# Tuning a minibinder against a NifB/NifX family protein

The target is a NifB/NifX family molybdenum-iron cluster-binding protein from Butyrivibrio.

Target sequence: MAEAVKAAIAFDNFDKPFVRFGKMDHVRVYEIEPDEIIEKELLDIPDASLFKTTEGNGCPGKNEPFLNEVAALLTGCKFLIVGETGGQPGRVLLRYGINVLEQQGEVAEVLGRLQAYLEKSK

Starting binder sequence: ISPETRKAVREKFKELVESAEEDGEPGVSQMDVDQLDIQFIMDNPELSKEEAKEVSELLQKLWAEYLAN

Predicted structure:
Amino acid sequence: MAEAVKAAIAFDNFDKPFVRFGKMDHVRVYEIEPDEIIEKELLDIPDASLFKTTEGNGCPGKNEPFLNEVAALLTGCKFLIVGETGGQPGRVLLRYGINVLEQQGEVAEVLGRLQAYLEKSK
Amino acid sequence: ISPETRKAVREKFKELVESAEEDGEPGVSQMDVDQLDIQFIMDNPELSKEEAKEVSELLQKLWAEYLAN
């Protein structure tokens, strides 16, 4: 029975959390249990410019090949938490079972909110 | 849930519908509503388990009414 939930938090290249989806440089993945939260890994996000697109104006949030790669990197995560996102990243990642959430604040505070949400949803 | 929470849920659903129209989407999907549900509860951590269930039920009711029109 799977009780552990993985959530990724987006950081920019200055290690500032809860950045806009298009500004994320890396993510930190946390495993969330009722009694503890454990940081499991850090994943570097590839530069969106490496993914060709003929649509959008260079915005990473509208670069579907990039979005698919981000989703593949986050395999096993149920959540990706950013500060702000456009609609397309949410739709693309949801196809992979990943809910993109918008939150602000301290990492520990936001992870606590998610932990509480998971307890409420049981 | 309080009348204030009920009003907030209705306002968020209205915003979801308006956003879908601005984006040219054919309408609000079940996935959109499920995402709003999670987001609302995350934004309102003081809600009890019972209150969160009531929020979820209200959102499904609003979506059903939306589809009927």

All structures and binding effects here come from computation, not measurement.

## Design 1

Problem: With binder mutations I38A and L47P, is predicted binding stronger or weaker?

Solution: Weaker, so the starting binder remains the reference, the best design so far. In the binder's second helix, Ile38 rests against target Phe79, Leu101 and Tyr117, whereas alanine reaches only Tyr117. Loop residue 47 keeps its backbone hydrogen bond to target Lys120, but binder Pro45 loses its own. An underfilled hydrophobic patch is plausible, though either mutation could contribute.

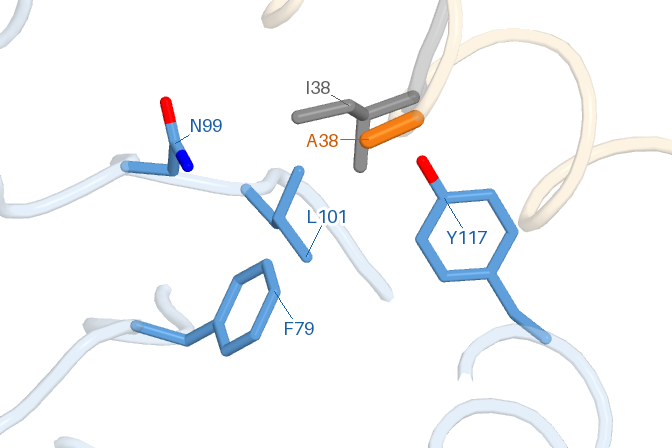
I38A with target Phe79, Asn99, Leu101 and Tyr117, showing the old side chain in gray, the new in orange and target residues in blue. Here and below, any dashes link polar atoms that lie close in one sampled model; the description keeps to bonds found in a majority of the models.

## Design 2

Problem: After M31A, D32E and Q35T, does predicted binding go down?

Solution: No, it goes up, and all three enter the reference. Along the second helix, Ala31 still meets target Leu94, while the longer Glu32 reaches target Arg91 and Leu94, where aspartate had no stable contact. Position 35 trades a hydrogen bond to the backbone of target Val100 for one to Asn99. The individual contributions cannot be separated.

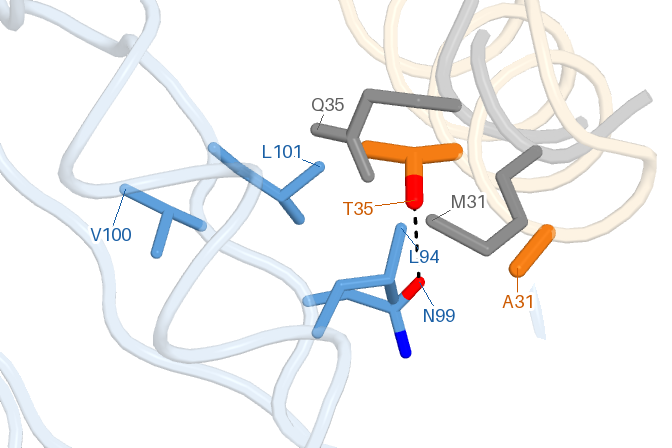
Q35T and M31A with target Leu94, Asn99, Val100 and Leu101.

## Design 3

Problem: Are D23N, E25A, A31S and I38V predicted to improve binding?

Solution: No, they worsen it, and the reference stands. Binder Asp23, in the first helix, and Glu25, in the following loop, both give up salt bridges to target Arg91, although Asn23 hydrogen-bonds to it. Binder positions 31 and 38 keep their partners, making lost charge pairing the likeliest cause.

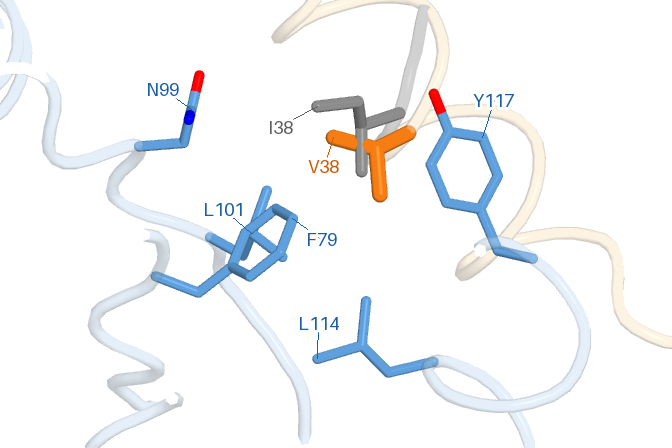
I38V with target Phe79, Leu101 and Tyr117.

## Design 4

Problem: What's the verdict on D37N?

Solution: Favourable: predicted binding improves, and D37N joins the reference. Neither side chain at this second-helix position holds a lasting contact with the target. The mutation removes a negative charge, and binder Ala52 now meets target Lys120, but the contacts offer no direct explanation.

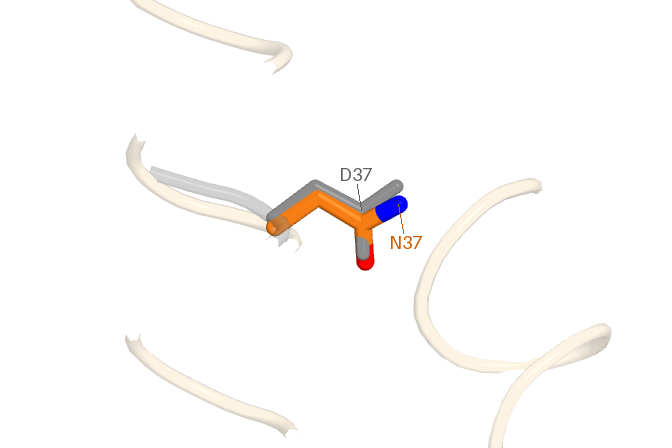
D37N, with no target residue close enough to draw.

## Design 5

Problem: Should Q39M, L47M and A52S go into an affinity-maturation round?

Solution: No; they are predicted to undermine binding and are dropped. Methionine at second-helix position 39 lies against target Leu101 and Glu102, but cannot donate glutamine's hydrogen bond to the Glu102 backbone. In the third helix, Ser52 only grazes target Lys120, while binder Met47 preserves the backbone bond there. Either loss may matter.

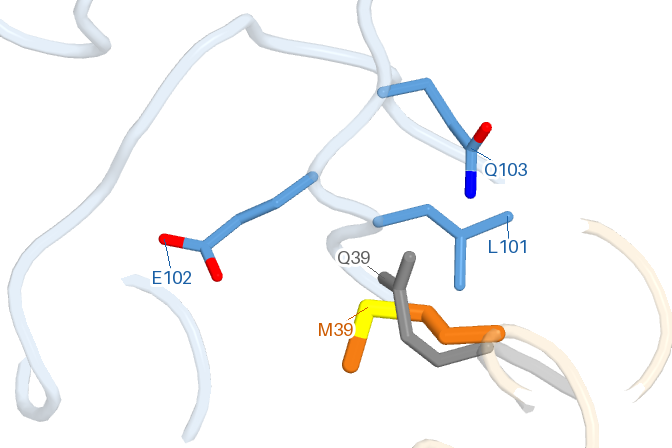
Q39M with target Leu101, Glu102 and Gln103.

## Design 6

Problem: Which word fits predicted binding with I41M and K49V: stronger or weaker?

Solution: Neither; it is about equal, and the reference stays. Met41, in the second helix, maintains hydrophobic contact with target Tyr117. Val49, in the third, still touches target Lys120 but lacks lysine's hydrogen bond to the Lys122 backbone. New packing by binder Glu32 and Pro45 may compensate.

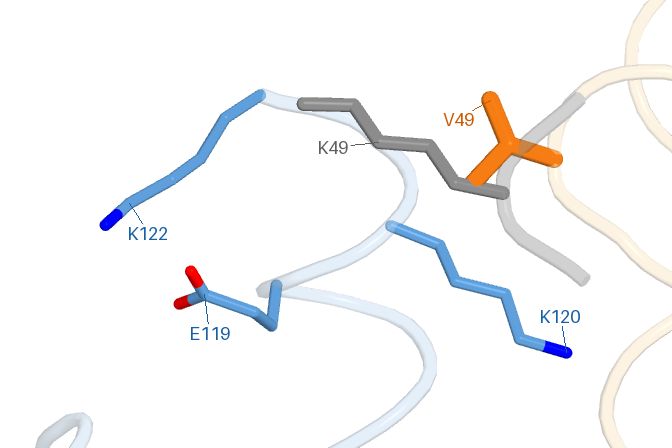
K49V with target Glu119, Lys120 and Lys122.

## Design 7

Problem: Does predicted binding fall after I41W and M42Q?

Solution: Yes, sharply, and neither is kept. Binder Trp41 spans target Tyr117 and Lys120. Its neighbour Gln42 retains methionine's contacts with target Gln103, Arg113 and Leu114 and adds hydrogen bonds. However, binder Pro45 and Lys49 let go of target Lys120. The bulky ring may displace them, or a polar amide may suit the surface around Leu114 poorly.

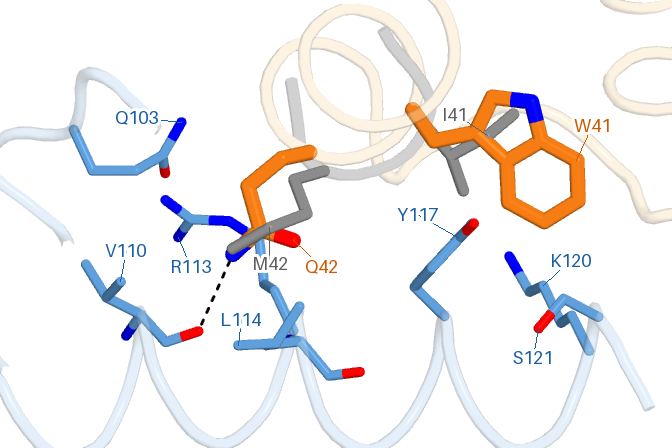
M42Q and I41W with target Gln103, Val110, Arg113, Leu114, Tyr117 and Lys120.

## Design 8

Problem: Do I41T and D43S make the modelled binder bind better?

Solution: No, it binds worse, so the reference holds. Binder Thr41 still touches target Tyr117, and Ser43, like aspartate, hydrogen-bonds to target Gln103. Binder Ala52 loses its packing. Threonine may be too polar a partner for the aromatic ring, but the largely preserved contacts leave the cause uncertain.

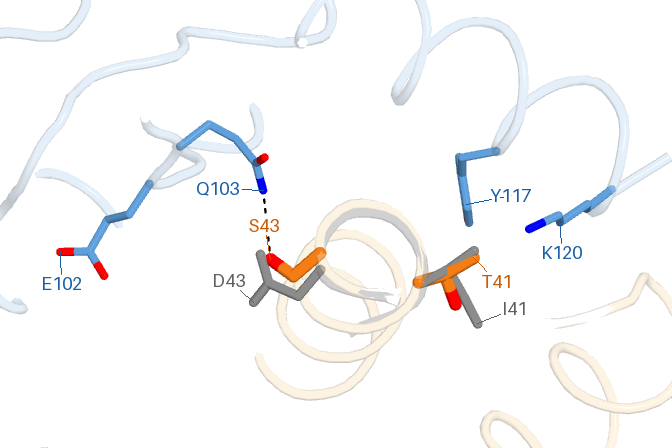
I41T and D43S with target Glu102, Gln103, Tyr117 and Lys120.

## Design 9

Problem: What's the verdict on I41P?

Solution: Unfavourable, with far weaker predicted binding, and it is discarded. Proline still meets target Tyr117, but binder Lys49 loses its hydrogen bond and Ala52 its packing. Proline lacks the backbone amide hydrogen that a helix needs, so it probably distorts the main binding helix.

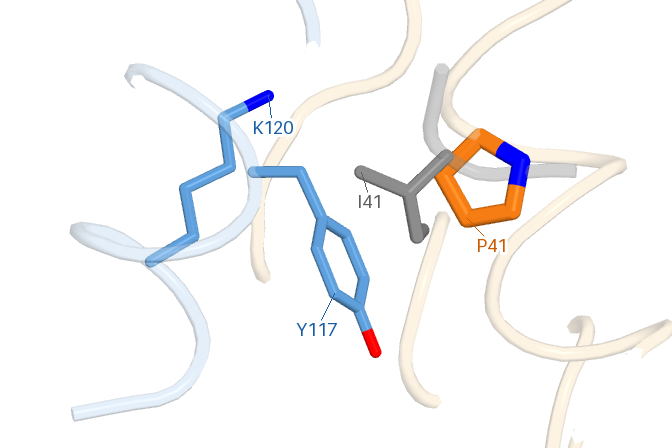
I41P with target Tyr117 and Lys120.

## Design 10

Problem: Should E32M, P45Q, L47D and K49E be taken into affinity maturation?

Solution: No; predicted binding suffers badly, and the reference is unchanged. Binder Met32 gains packing against target Arg91, and Gln45 against target Arg113, but positions 45, 47, 49 and 52 all lose target Lys120. Although acids near a lysine might look attractive, the loop and third helix appear to disengage from it.

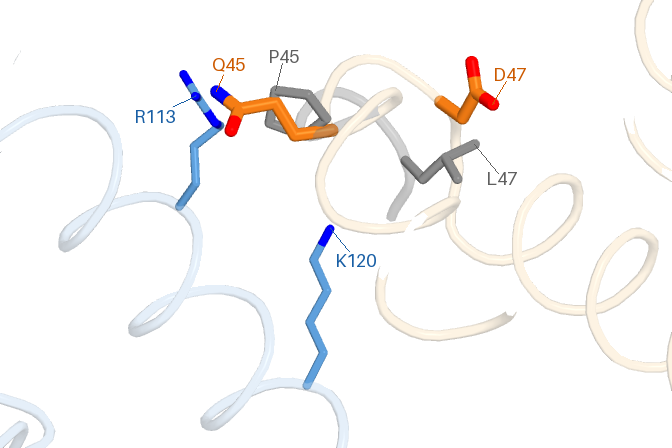
P45Q and L47D with target Arg113 and Lys120.

## Design 11

Problem: Is computed binding stronger or weaker with E32I, I38L and D43Q?

Solution: Much weaker, so none is retained. Binder Ile32 lies against target Arg91 and Leu94, and binder Leu38 keeps isoleucine's partners. Position 43 switches its hydrogen bond from target Gln103 to the Glu102 backbone. Meanwhile, binder Ile41, Met42 and Pro45 lose contacts with target Tyr117, Arg113 and Lys120 respectively, suggesting that the helix shifts.

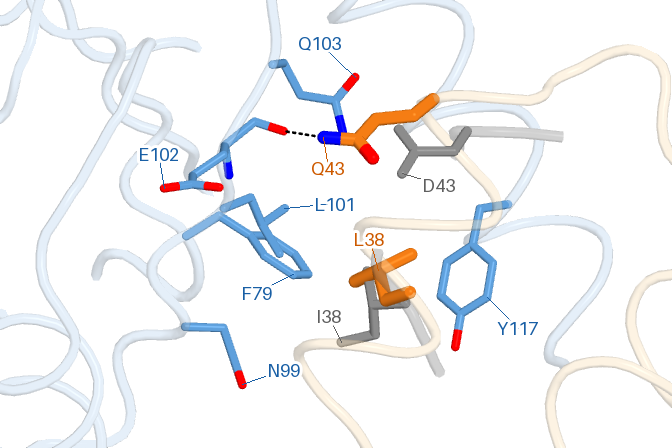
I38L and D43Q with target Phe79, Leu101, Glu102, Gln103 and Tyr117.

## Design 12

Problem: After D23I and D43K, is binding expected to go down?

Solution: Yes, and both are set aside. Binder Ile23 touches target Gly87 and abandons the salt bridge to Arg91. Binder Lys43 leans on target Gln103 without aspartate's hydrogen bond. Binder Glu32 and Gln39 pick up polar contacts with Arg91 and Gln103, apparently without making up the loss.

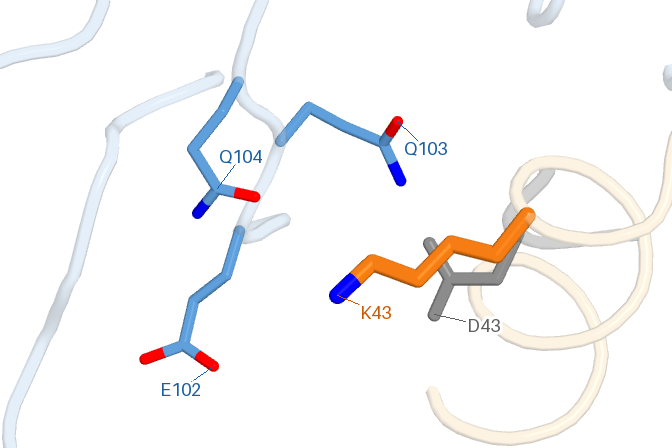
D43K with target Glu102, Gln103 and Gln104.

## Design 13

Problem: Do E32R, I38L, P45V and L47G give better predicted binding?

Solution: No, it is far worse, and the reference remains. The binder cannot be placed reliably on the target, so there are no new contacts to interpret. Repulsion between binder Arg32 and target Arg91, or a floppier loop, are only possibilities.

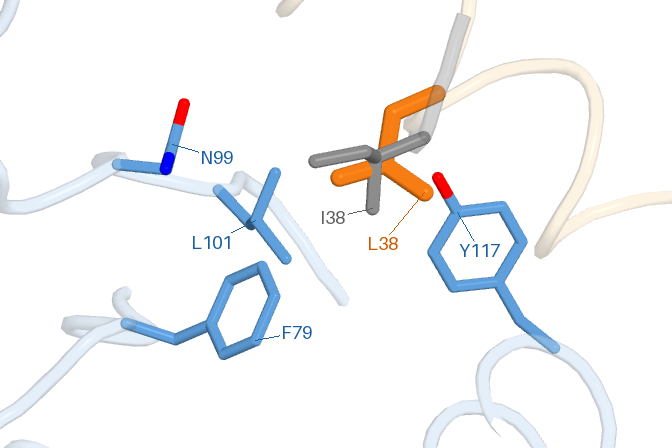
I38L with target Phe79, Asn99, Leu101 and Tyr117.

## Design 14

Problem: What's the verdict on I38V alone?

Solution: Neutral. Predicted binding is essentially unchanged, and the reference keeps isoleucine. Valine is smaller but also beta-branched, and still covers target Phe79, Leu101 and Tyr117. This points to the other mutations as the trouble in Design 3. Binder Lys49 loses its bond to target Lys122 at no evident cost.

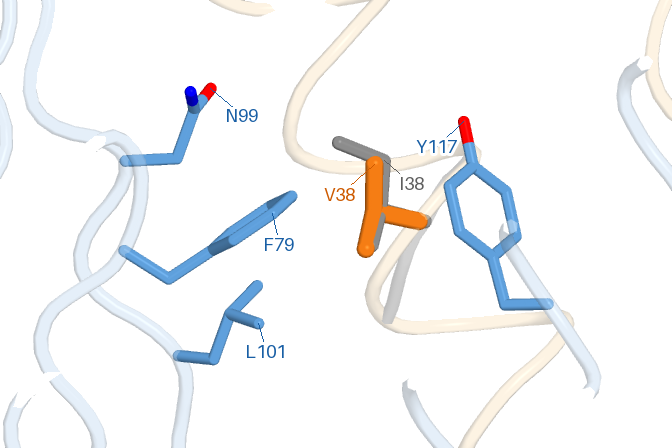
I38V with target Phe79, Asn99, Leu101 and Tyr117.

## Design 15

Problem: Does K49L belong in an affinity-maturation round?

Solution: No; it weakens predicted binding and is left out. Leucine stays against target Lys120 but cannot hydrogen-bond to the Lys122 backbone, and binder Ala52 loses its contact. Design 6 tolerates the same losses, so they do not fully explain this result.

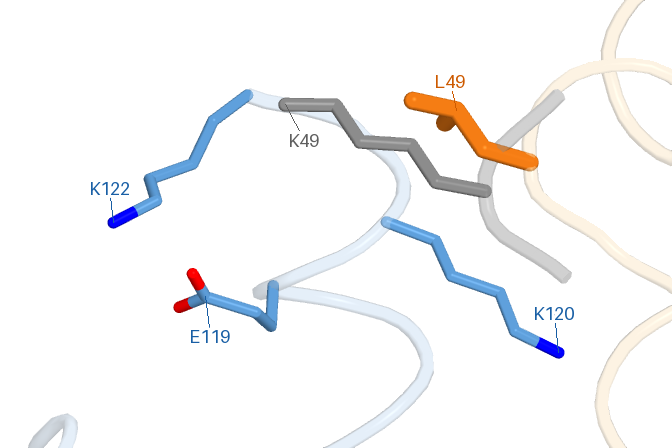
K49L with target Glu119, Lys120 and Lys122.

## Design 16

Problem: Pick the word for predicted binding with S19E, E25V, I41V and W63Y: stronger or weaker?

Solution: Stronger, and all four enter the reference. In the first helix, Glu19 brushes target Gly86 and Gly87, where serine had no stable contact. Binder Val25 keeps packing against target Arg91 but loses the salt bridge, while binder Glu32 gains one, perhaps compensating. Binder Val41 preserves contact with target Tyr117, and third-helix position 63 remains off the interface. No single mutation can be credited.

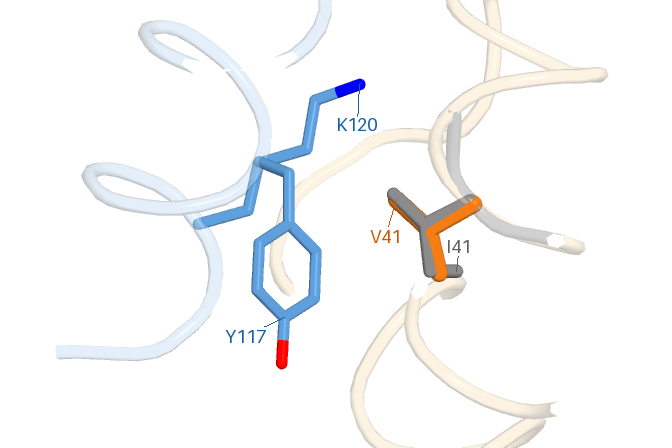
I41V with target Tyr117 and Lys120.

## Design 17

Problem: Does predicted binding drop with D34R, I38V and Q60M?

Solution: No, it stays about level, and the reference is retained. Binder positions 34 and 60, in the second and third helices, make no persistent target contact before or after. Valine at 38 again covers the same hydrophobic patch as isoleucine.

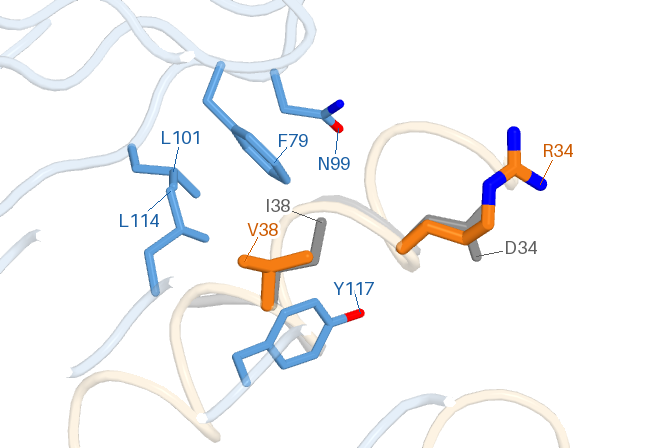
I38V and D34R with target Phe79, Leu101 and Tyr117.

## Design 18

Problem: Are I1M and I38V expected to make the binder bind better?

Solution: Yes, predicted binding goes up, and both are kept. The binder's first residue has no stable target contact in either form, and Val38 retains target Phe79, Leu101 and Tyr117 as partners. I38V alone is neutral on an earlier reference, and the contacts do not explain this gain.

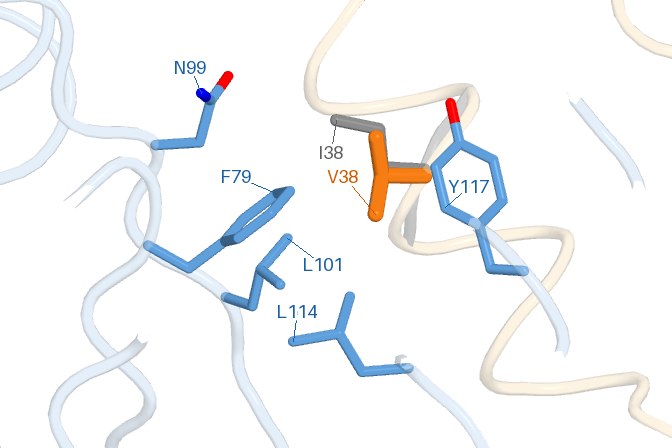
I38V with target Phe79, Leu101, Leu114 and Tyr117.

## What this target wants

Design 18 is the best overall, with far better predicted binding than the start. It carries I1M, S19E, E25V, M31A, D32E, Q35T, D37N, I38V, I41V and W63Y.

Final binder sequence: MSPETRKAVREKFKELVEEAEEDGVPGVSQAEVDTLNVQFVMDNPELSKEEAKEVSELLQKLYAEYLAN

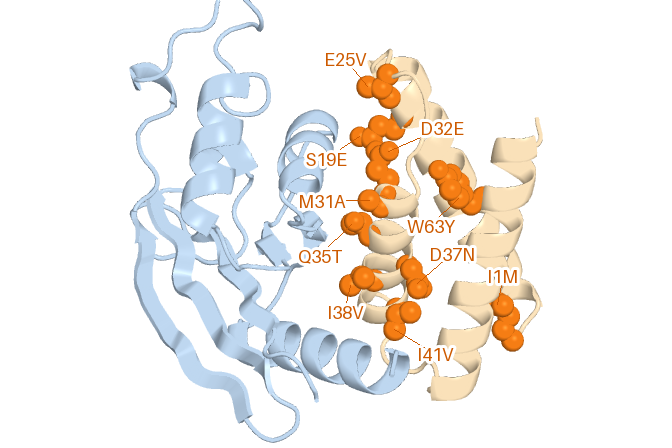
The final complex, with the target in pale blue, the binder in pale orange and side chains that differ from the start as orange spheres.

The predictions favor a hydrophobic face on the binder's second helix: valine or isoleucine at 38 against target Phe79, Leu101 and Tyr117, the same kind of side chain at 41 against Tyr117, and methionine at 42 against target Gln103, Arg113 and Leu114. Alanine at 31 suffices beside target Leu94.

Around that face, they favor polar partners. Binder Asp23 and Glu32 pair with target Arg91, while binder Thr35, Gln39 and Asp43 hydrogen-bond to target Asn99, the Glu102 backbone and Gln103. Target Lys120 is held by the backbone of binder Pro45 and Leu47 and by packing from Lys49 and Ala52. Asparagine is preferred to aspartate at binder position 37, for unclear reasons.

The predictions argue directly against proline at 41 and leucine at 49. Less certainly, because these mutations come in groups, they discourage alanine or leucine at 38, bulky or polar replacements at 41 and 42, losing the acids at 23 and 43, and remodelling the loop at 45 and 47.